# Fitting a nanobody to a helical face of a Filifactor alocis DUF6673 protein

The site on this DUF6673 family protein from Filifactor alocis posed a mixed chemical problem. Its helices carried nonpolar side chains among acidic and basic ones, next to an arginine-rich tail, so a binder had to cover greasy surface without burying unpaired charges. All structures and outcomes here came from computation, and none was measured in an experiment.

Target sequence: MAQFKRRNNVLDLDFDGVLFTVDPTKKEFLNAVNNFRKKAVEMQDLSDSEDFAKSFESALKGLVGCIDEMLGENAAKKIFGDSEINLFDCLDVIEYVMNSLQEFNAEKSKKYNIARVAR

Starting nanobody: QVQLQESGGGLVQAGGSLRLSCAASGSTKLIYETDWDRQAPGKQRELVATITKDGGTNYADSVKGRFTISRDNAKNTVYLQMNSLKPEDTAVYYCNANIKLGRIPLDGYWGQGTQVTVSS

Computed backbone of the complex, before any changes:
Amino acid sequence: MAQFKRRNNVLDLDFDGVLFTVDPTKKEFLNAVNNFRKKAVEMQDLSDSEDFAKSFESALKGLVGCIDEMLGENAAKKIFGDSEINLFDCLDVIEYVMNSLQEFNAEKSKKYNIARVAR
Amino acid sequence: QVQLQESGGGLVQAGGSLRLSCAASGSTKLIYETDWDRQAPGKQRELVATITKDGGTNYADSVKGRFTISRDNAKNTVYLQMNSLKPEDTAVYYCNANIKLGRIPLDGYWGQGTQVTVSS
Repeated sequence: MAQFKRRNNVLDLDFDGVLFTVDPTKKEFLNAVNNFRKKAVEMQDLSDSEDFAKSFESALKGLVGCIDEMLGENAAKKIFGDSEINLFDCLDVIEYVMNSLQEFNAEKSKKYNIARVAR
Repeated sequence: QVQLQESGGGLVQAGGSLRLSCAASGSTKLIYETDWDRQAPGKQRELVATITKDGGTNYADSVKGRFTISRDNAKNTVYLQMNSLKPEDTAVYYCNANIKLGRIPLDGYWGQGTQVTVSS
């Protein structure tokens, strides 16, 4: 007989054994993703200016903030431990999260036969 | 932000040609891929053609050999040359710019669309 079972609406993320579970439908996560998108545009503008070196530490701090907003308080610390955190490692973490989100959204669109729309 | 403006639509007889333009402004360096989609009345939006930053192109089977997507980097404009038009090509055509930071997918932006009507 059919039973009601709630959907598994989570991203299960694994950073070399450091595990996170995130509900990508929650407002807090969606806001964090949007804040990262804004930061990405800002970073591209800075890379086009001669002041990029001065902005490097600000960009790093911002990306650490994005990771923590997406994955929870101290997430970057948990992922990187005592290692020095660098800009490219932060981008790699965020790339993994954003690709996982993209796969999640694509699977939901396929499952519900949702028409192609602005992403 | 990226803003897209489509133009070049209109009414044309079957067998005719049109060239659509999608002019991009704003943070255009982030654009990795530009697509043309179309939506006919009562139908779902469908992908027609793509062009990537590296110049790779792809086409829906229904338009292969008739439509050509191209880009003018100096003008930040993507074109869709539509030849041998059929009444079935009648739709609102939308351009869509997908942006990435490096390998990180970010967002997509749509224009307002331009109407193409192909009469028998």

Residues are numbered sequentially along each chain, not by an antibody scheme. In the starting model, the binder's CDR3 lay across the helices, CDR1 reached target V41, Q44 and D48, and binder D35 and D37 paired with target R116. Each trial was built on and compared with the reference, the best design up to that point.

## 1. S27E and L106K

The calculation disfavored S27E with L106K. Binder S27 had only grazed target V41, whereas L106 had rested against target F36, R37 and A40, with a backbone hydrogen bond to R37. The variant could not be placed reliably. A lysine beside an arginine and nonpolar surface was a plausible cause, though the swaps were not separated.

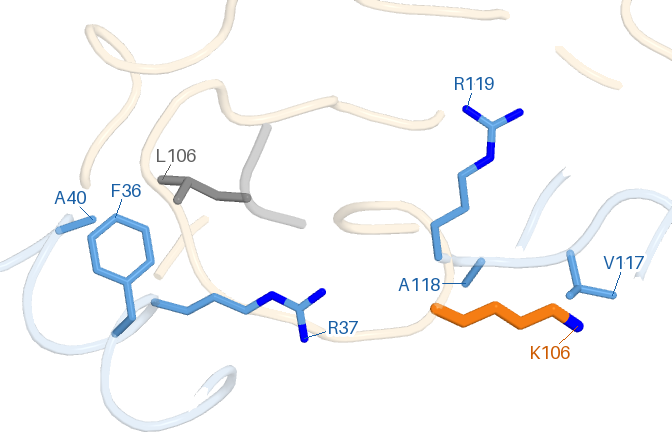
L106K overlaid on the earlier pose, with the old side chain in gray, the new in orange, and target residues including F36, R37 and A40 in blue. These views use one predicted model apiece and draw its polar contacts as dashes; the discussion ignores those that don't recur across predictions.

## 2. L106Y

L106Y alone was disfavored. No dependable pose emerged to show what became of the leucine's contacts with target F36, R37 and A40. Tyrosine's broad ring and hydroxyl may have fitted poorly in a space suited to a compact aliphatic group.

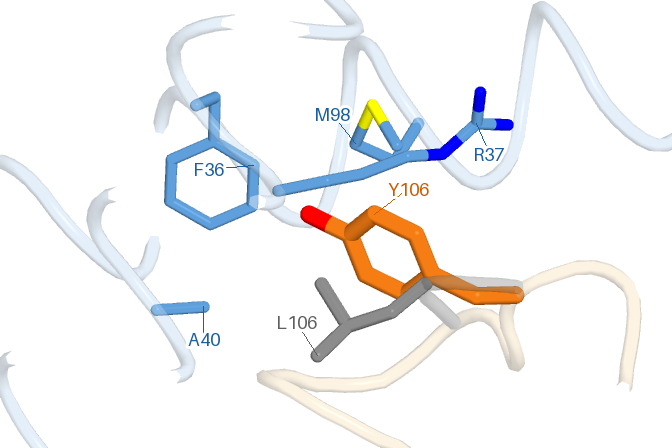
L106Y overlaid on the earlier pose, beside target F36, R37, A40 and M98.

## 3. L30I and L101I

Together, L30I and L101I were disfavored by the calculation. Binder L30 had touched target V41 and Q44, and binder L101 had touched target A40; the isoleucines' placement was uncertain. Since isoleucine mainly moves the branch toward the backbone, shape probably mattered at one position or both.

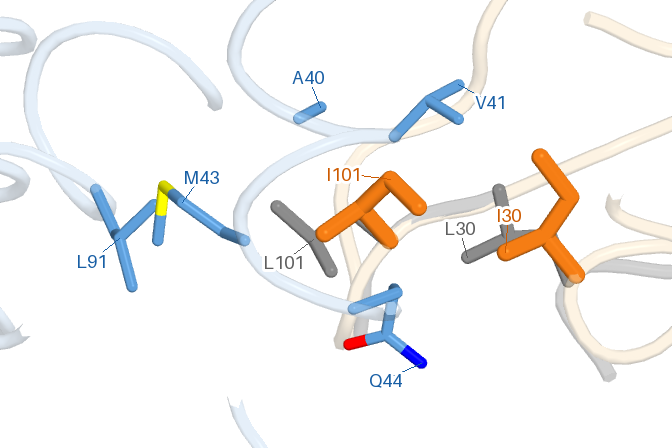
L30I and L101I with target A40, V41, M43, Q44 and L91.

## 4. L30A

The swap L30A was disfavored, and the model settled on no trustworthy arrangement. Alanine's methyl group was probably too short to cover target V41 and Q44 as leucine had.

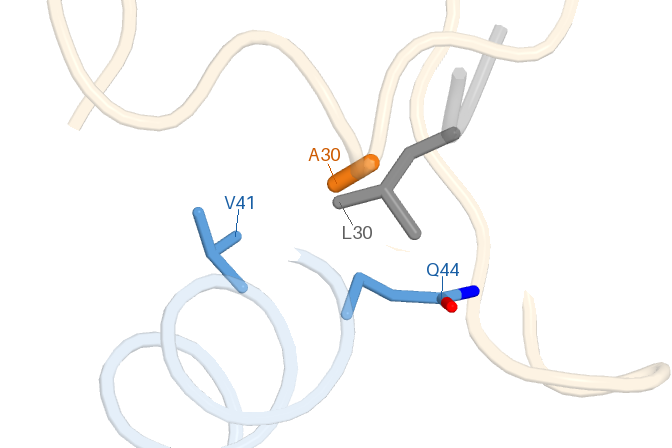
L30A beside target V41 and Q44.

## 5. L30F

With L30F, the calculation again favored the reference. Phenylalanine offered more nonpolar surface for target V41 and Q44, yet gave no clear docking. With smaller and larger replacements both losing, this position seemed to prefer leucine's size and shape.

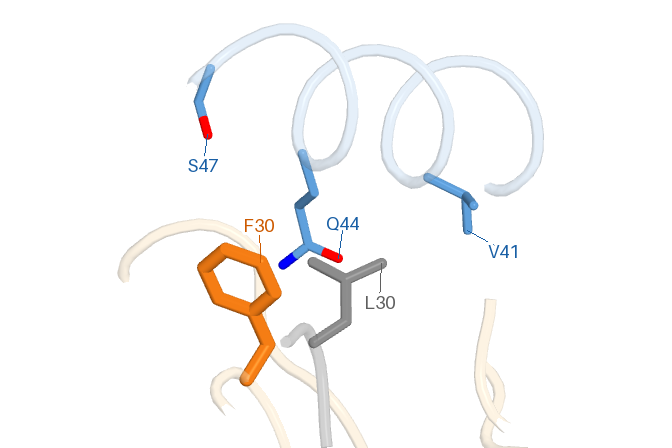
L30F near target V41, Q44 and S47.

## 6. L106G

L106G came out disfavored, with its pose unresolved. Glycine could in principle keep the backbone hydrogen bond to target R37, but had no side chain to lay against F36 and A40. Lost packing and a floppier loop were both reasonable explanations.

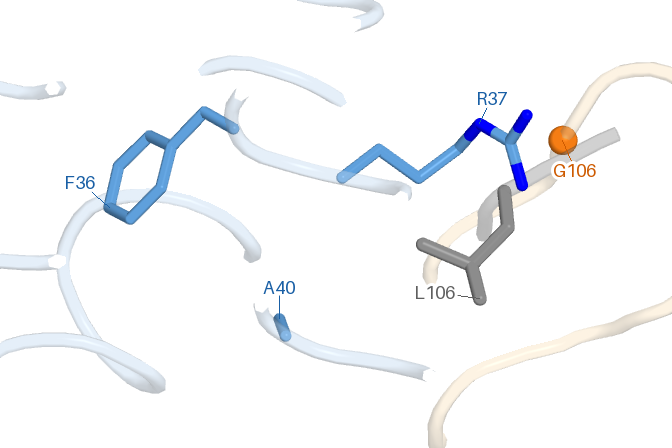
L106G with target F36, R37 and A40.

## 7. K29M and I104K

The pair K29M and I104K was disfavored. Binder K29 had formed a salt bridge with target D48, and I104 had nestled among target F36, L91, I94, E95 and M98. Neither replacement could be located with confidence. Removing an ion pair or putting a charge into a mostly nonpolar patch could each have been costly.

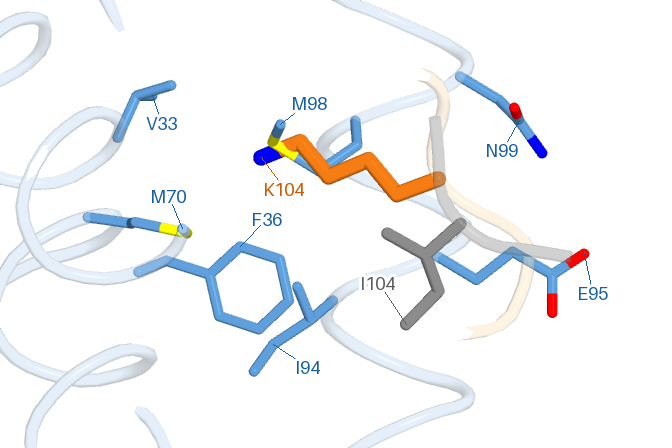
I104K overlaid on the earlier pose, among target residues including F36, I94, E95 and M98.

## 8. L106I and D107S

The calculation disfavored L106I combined with D107S, and left the geometry uncertain. Both original binder residues had leaned on target R37, with L106 also meeting F36 and A40. Altered branching may have spoiled that fit, while serine gave up a negative charge beside the arginine.

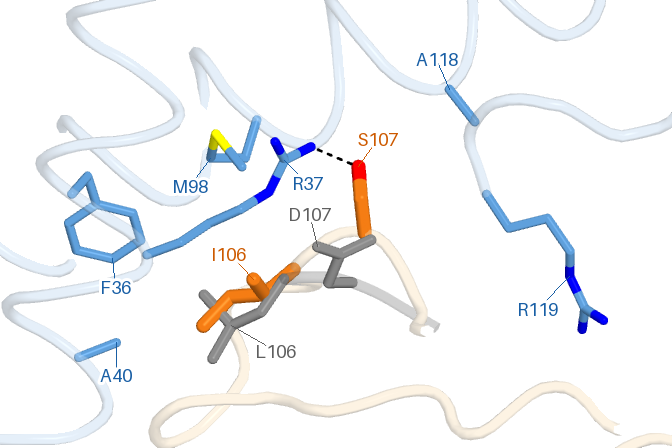
L106I and D107S with nearby target residues including F36, R37 and A40.

## 9. I104L and L106P

Swapping in I104L and L106P was disfavored. The original side chains had shared target F36 and between them spanned both helices, but the variant had no reliable pose. Proline restricts the backbone and lacks an amide hydrogen, so it may have distorted the loop; the effect of I104L alone remained unknown.

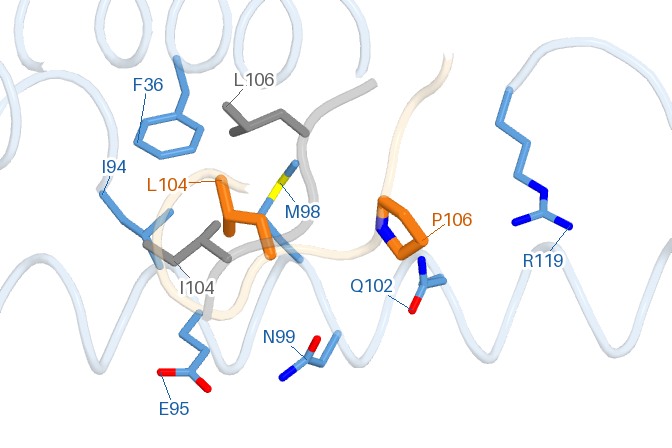
I104L and L106P overlaid on the earlier pose, near target residues including F36, I94, E95 and M98.

## 10. I99L

I99L was favored by the calculation and entered the reference. Neither isoleucine nor leucine at this binder position touched the target steadily, and the backbone hydrogen bond from binder L106 to target R37 disappeared. The contacts did not explain the gain, although an effect on the shape of CDR3 was possible.

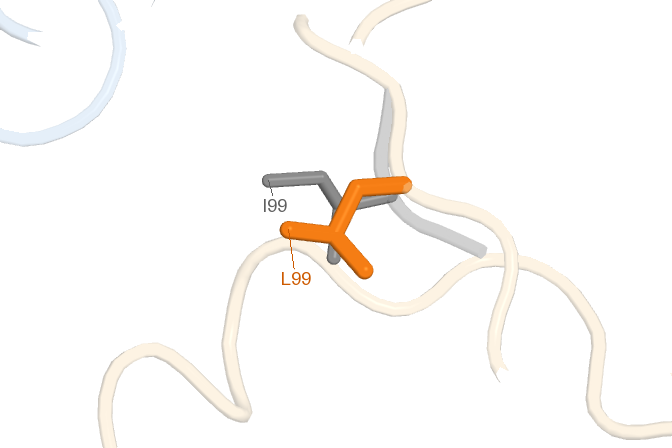
I99L, with no target residue close enough to be drawn.

## 11. R103K and P105Y

Against the new reference, R103K with P105Y was strongly disfavored. Binder R103 had lain along target E95, and P105 against target M98, N99 and Q102. No credible pose remained. Lysine kept the positive charge, so the proline's replacement was the larger chemical change.

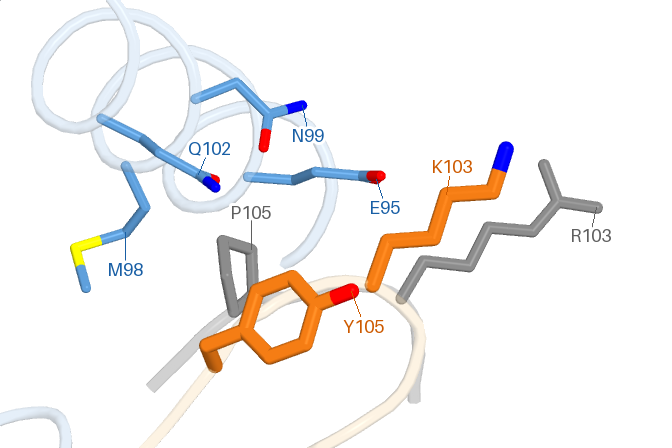
R103K and P105Y with target E95, M98, N99 and Q102.

## 12. P105Y

On its own, P105Y was also strongly disfavored, so a large loss did not require R103K. Tyrosine could not be confidently placed. Proline's small ring probably both fitted against target M98, N99 and Q102 and held the binder loop in a useful bend.

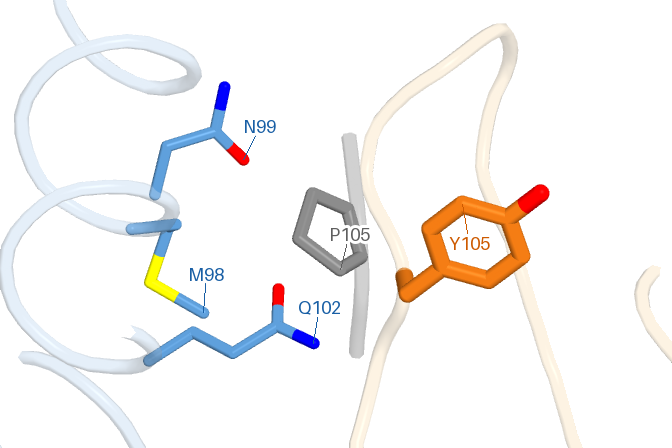
P105Y beside target M98, N99 and Q102.

## 13. I104Y and D107Q

The calculation heavily disfavored I104Y with D107Q and found no convincing placement. Tyrosine may have been too bulky or polar for isoleucine's seat among target F36, L91, I94, E95 and M98. Glutamine also removed the charge next to target R37, so neither swap could be singled out.

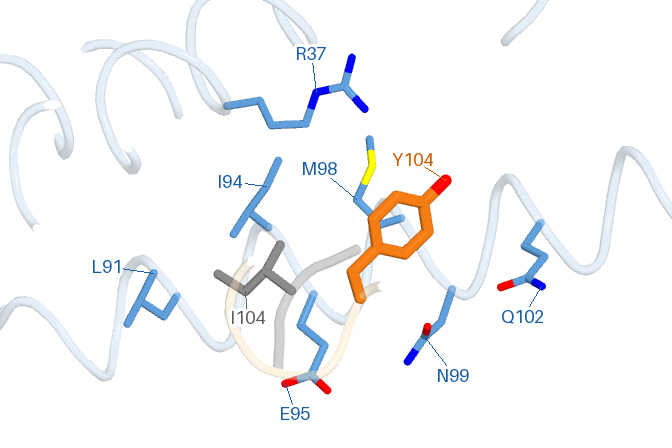
I104Y among target residues including L91, I94, E95 and M98.

## 14. N98E and L101Y

N98E with L101Y was favored, and both were carried forward. In the reference, binder L101 had touched target A40 and M43; tyrosine kept those contacts and extended to target Q44 and L91. Binder N98 had lacked a steady partner, and E98 only brushed target R119. A ring bridging both helices was an appealing explanation, but its contribution was not isolated.

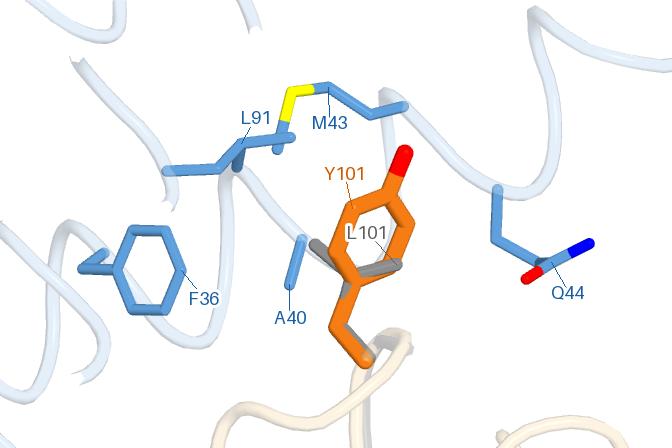
L101Y with target F36, A40, M43, Q44 and L91.

## 15. T57I and G108V

The calculation favored T57I plus G108V, and both joined the reference. Binder position 57, in CDR2, made no lasting target contact before or after, while V108 gained only a glancing touch on target R119. Elsewhere, binder E98 acquired a hydrogen bond to target Q102. Replacing glycine may have steadied CDR3, though either swap could have been responsible.

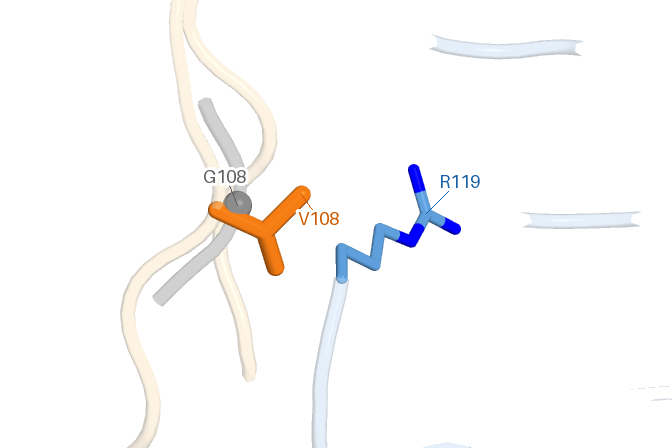
G108V near target R119.

## 16. E98D and D107W

E98D and D107W were disfavored as a pair. The shorter aspartate lost the hydrogen bond to target Q102. Tryptophan still lay against target R37, but could not form the salt bridge that binder D107 had made in the reference. Either lost polar interaction might have explained the decline.

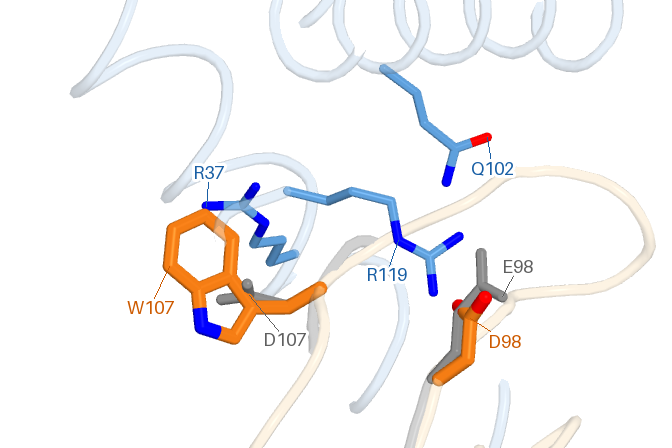
E98D and D107W with target R37, Q102 and R119.

## 17. R103G and P105R

R103G with P105R was disfavored by a wide margin. Binder R103 had formed salt bridges with target D92 and E95, whereas glycine scarcely reached E95. Binder R105 stayed against target Q102 and hydrogen-bonded to it and to the backbone of target R119, but gave up proline's contacts with M98 and N99. Binder E33 gained a salt bridge to target R119, while binder E98 lost its bond to Q102. The new polar contacts apparently could not repay those losses.

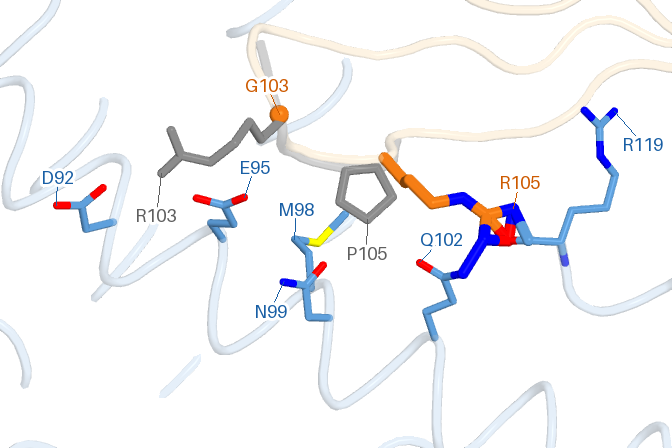
R103G and P105R with target D92, E95, M98, N99, Q102 and R119.

## The resulting design and what the target preferred

The best design was that of trial 15, carrying T57I, N98E, I99L, L101Y and G108V. The calculation strongly favored it over the start, although confidence in its predicted interface was only moderate.

Final nanobody: QVQLQESGGGLVQAGGSLRLSCAASGSTKLIYETDWDRQAPGKQRELVATITKDGGINYADSVKGRFTISRDNAKNTVYLQMNSLKPEDTAVYYCNAELKYGRIPLDVYWGQGTQVTVSS

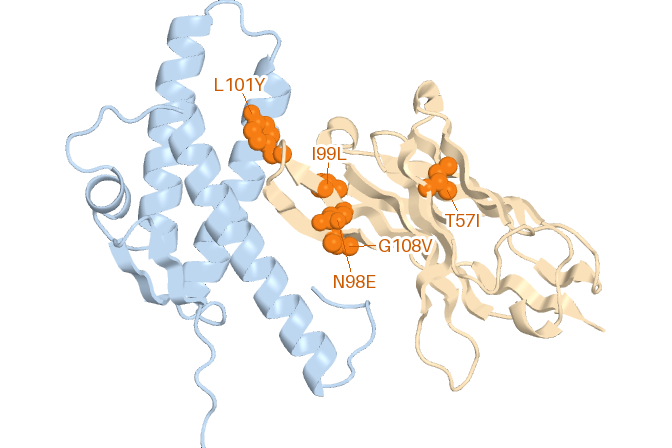
The whole final complex, with the target in pale blue, the binder in pale orange and the side chains changed from the start as orange spheres.

The predictions favored a closely fitted nonpolar core in CDR3: isoleucine at 104 in the patch around target F36, L91, I94 and M98, proline at 105, and leucine at 106, whose backbone bond to target R37 was present again in the final model. Binder position 101 accommodated a tyrosine reaching both helices, and position 30 preferred leucine against target V41 and Q44.

Around that core, the favored design had matched polar partners: binder R103 with target D92 and E95, binder D107 with target R37, and binder E98 with target Q102. At the tail, binder D35 and D37 paired with target R116, binder W110 covered target R116 and V117, and binder Q44 hydrogen-bonded to target N113, though no trial varied these four positions.

The predictions argued most directly against alanine or phenylalanine at binder position 30, tyrosine at 105, and glycine or tyrosine at 106. Paired swaps gave less direct reasons to avoid charge or bulk at 104, a shorter acid at 98, and loss of the charges at 103 and 107.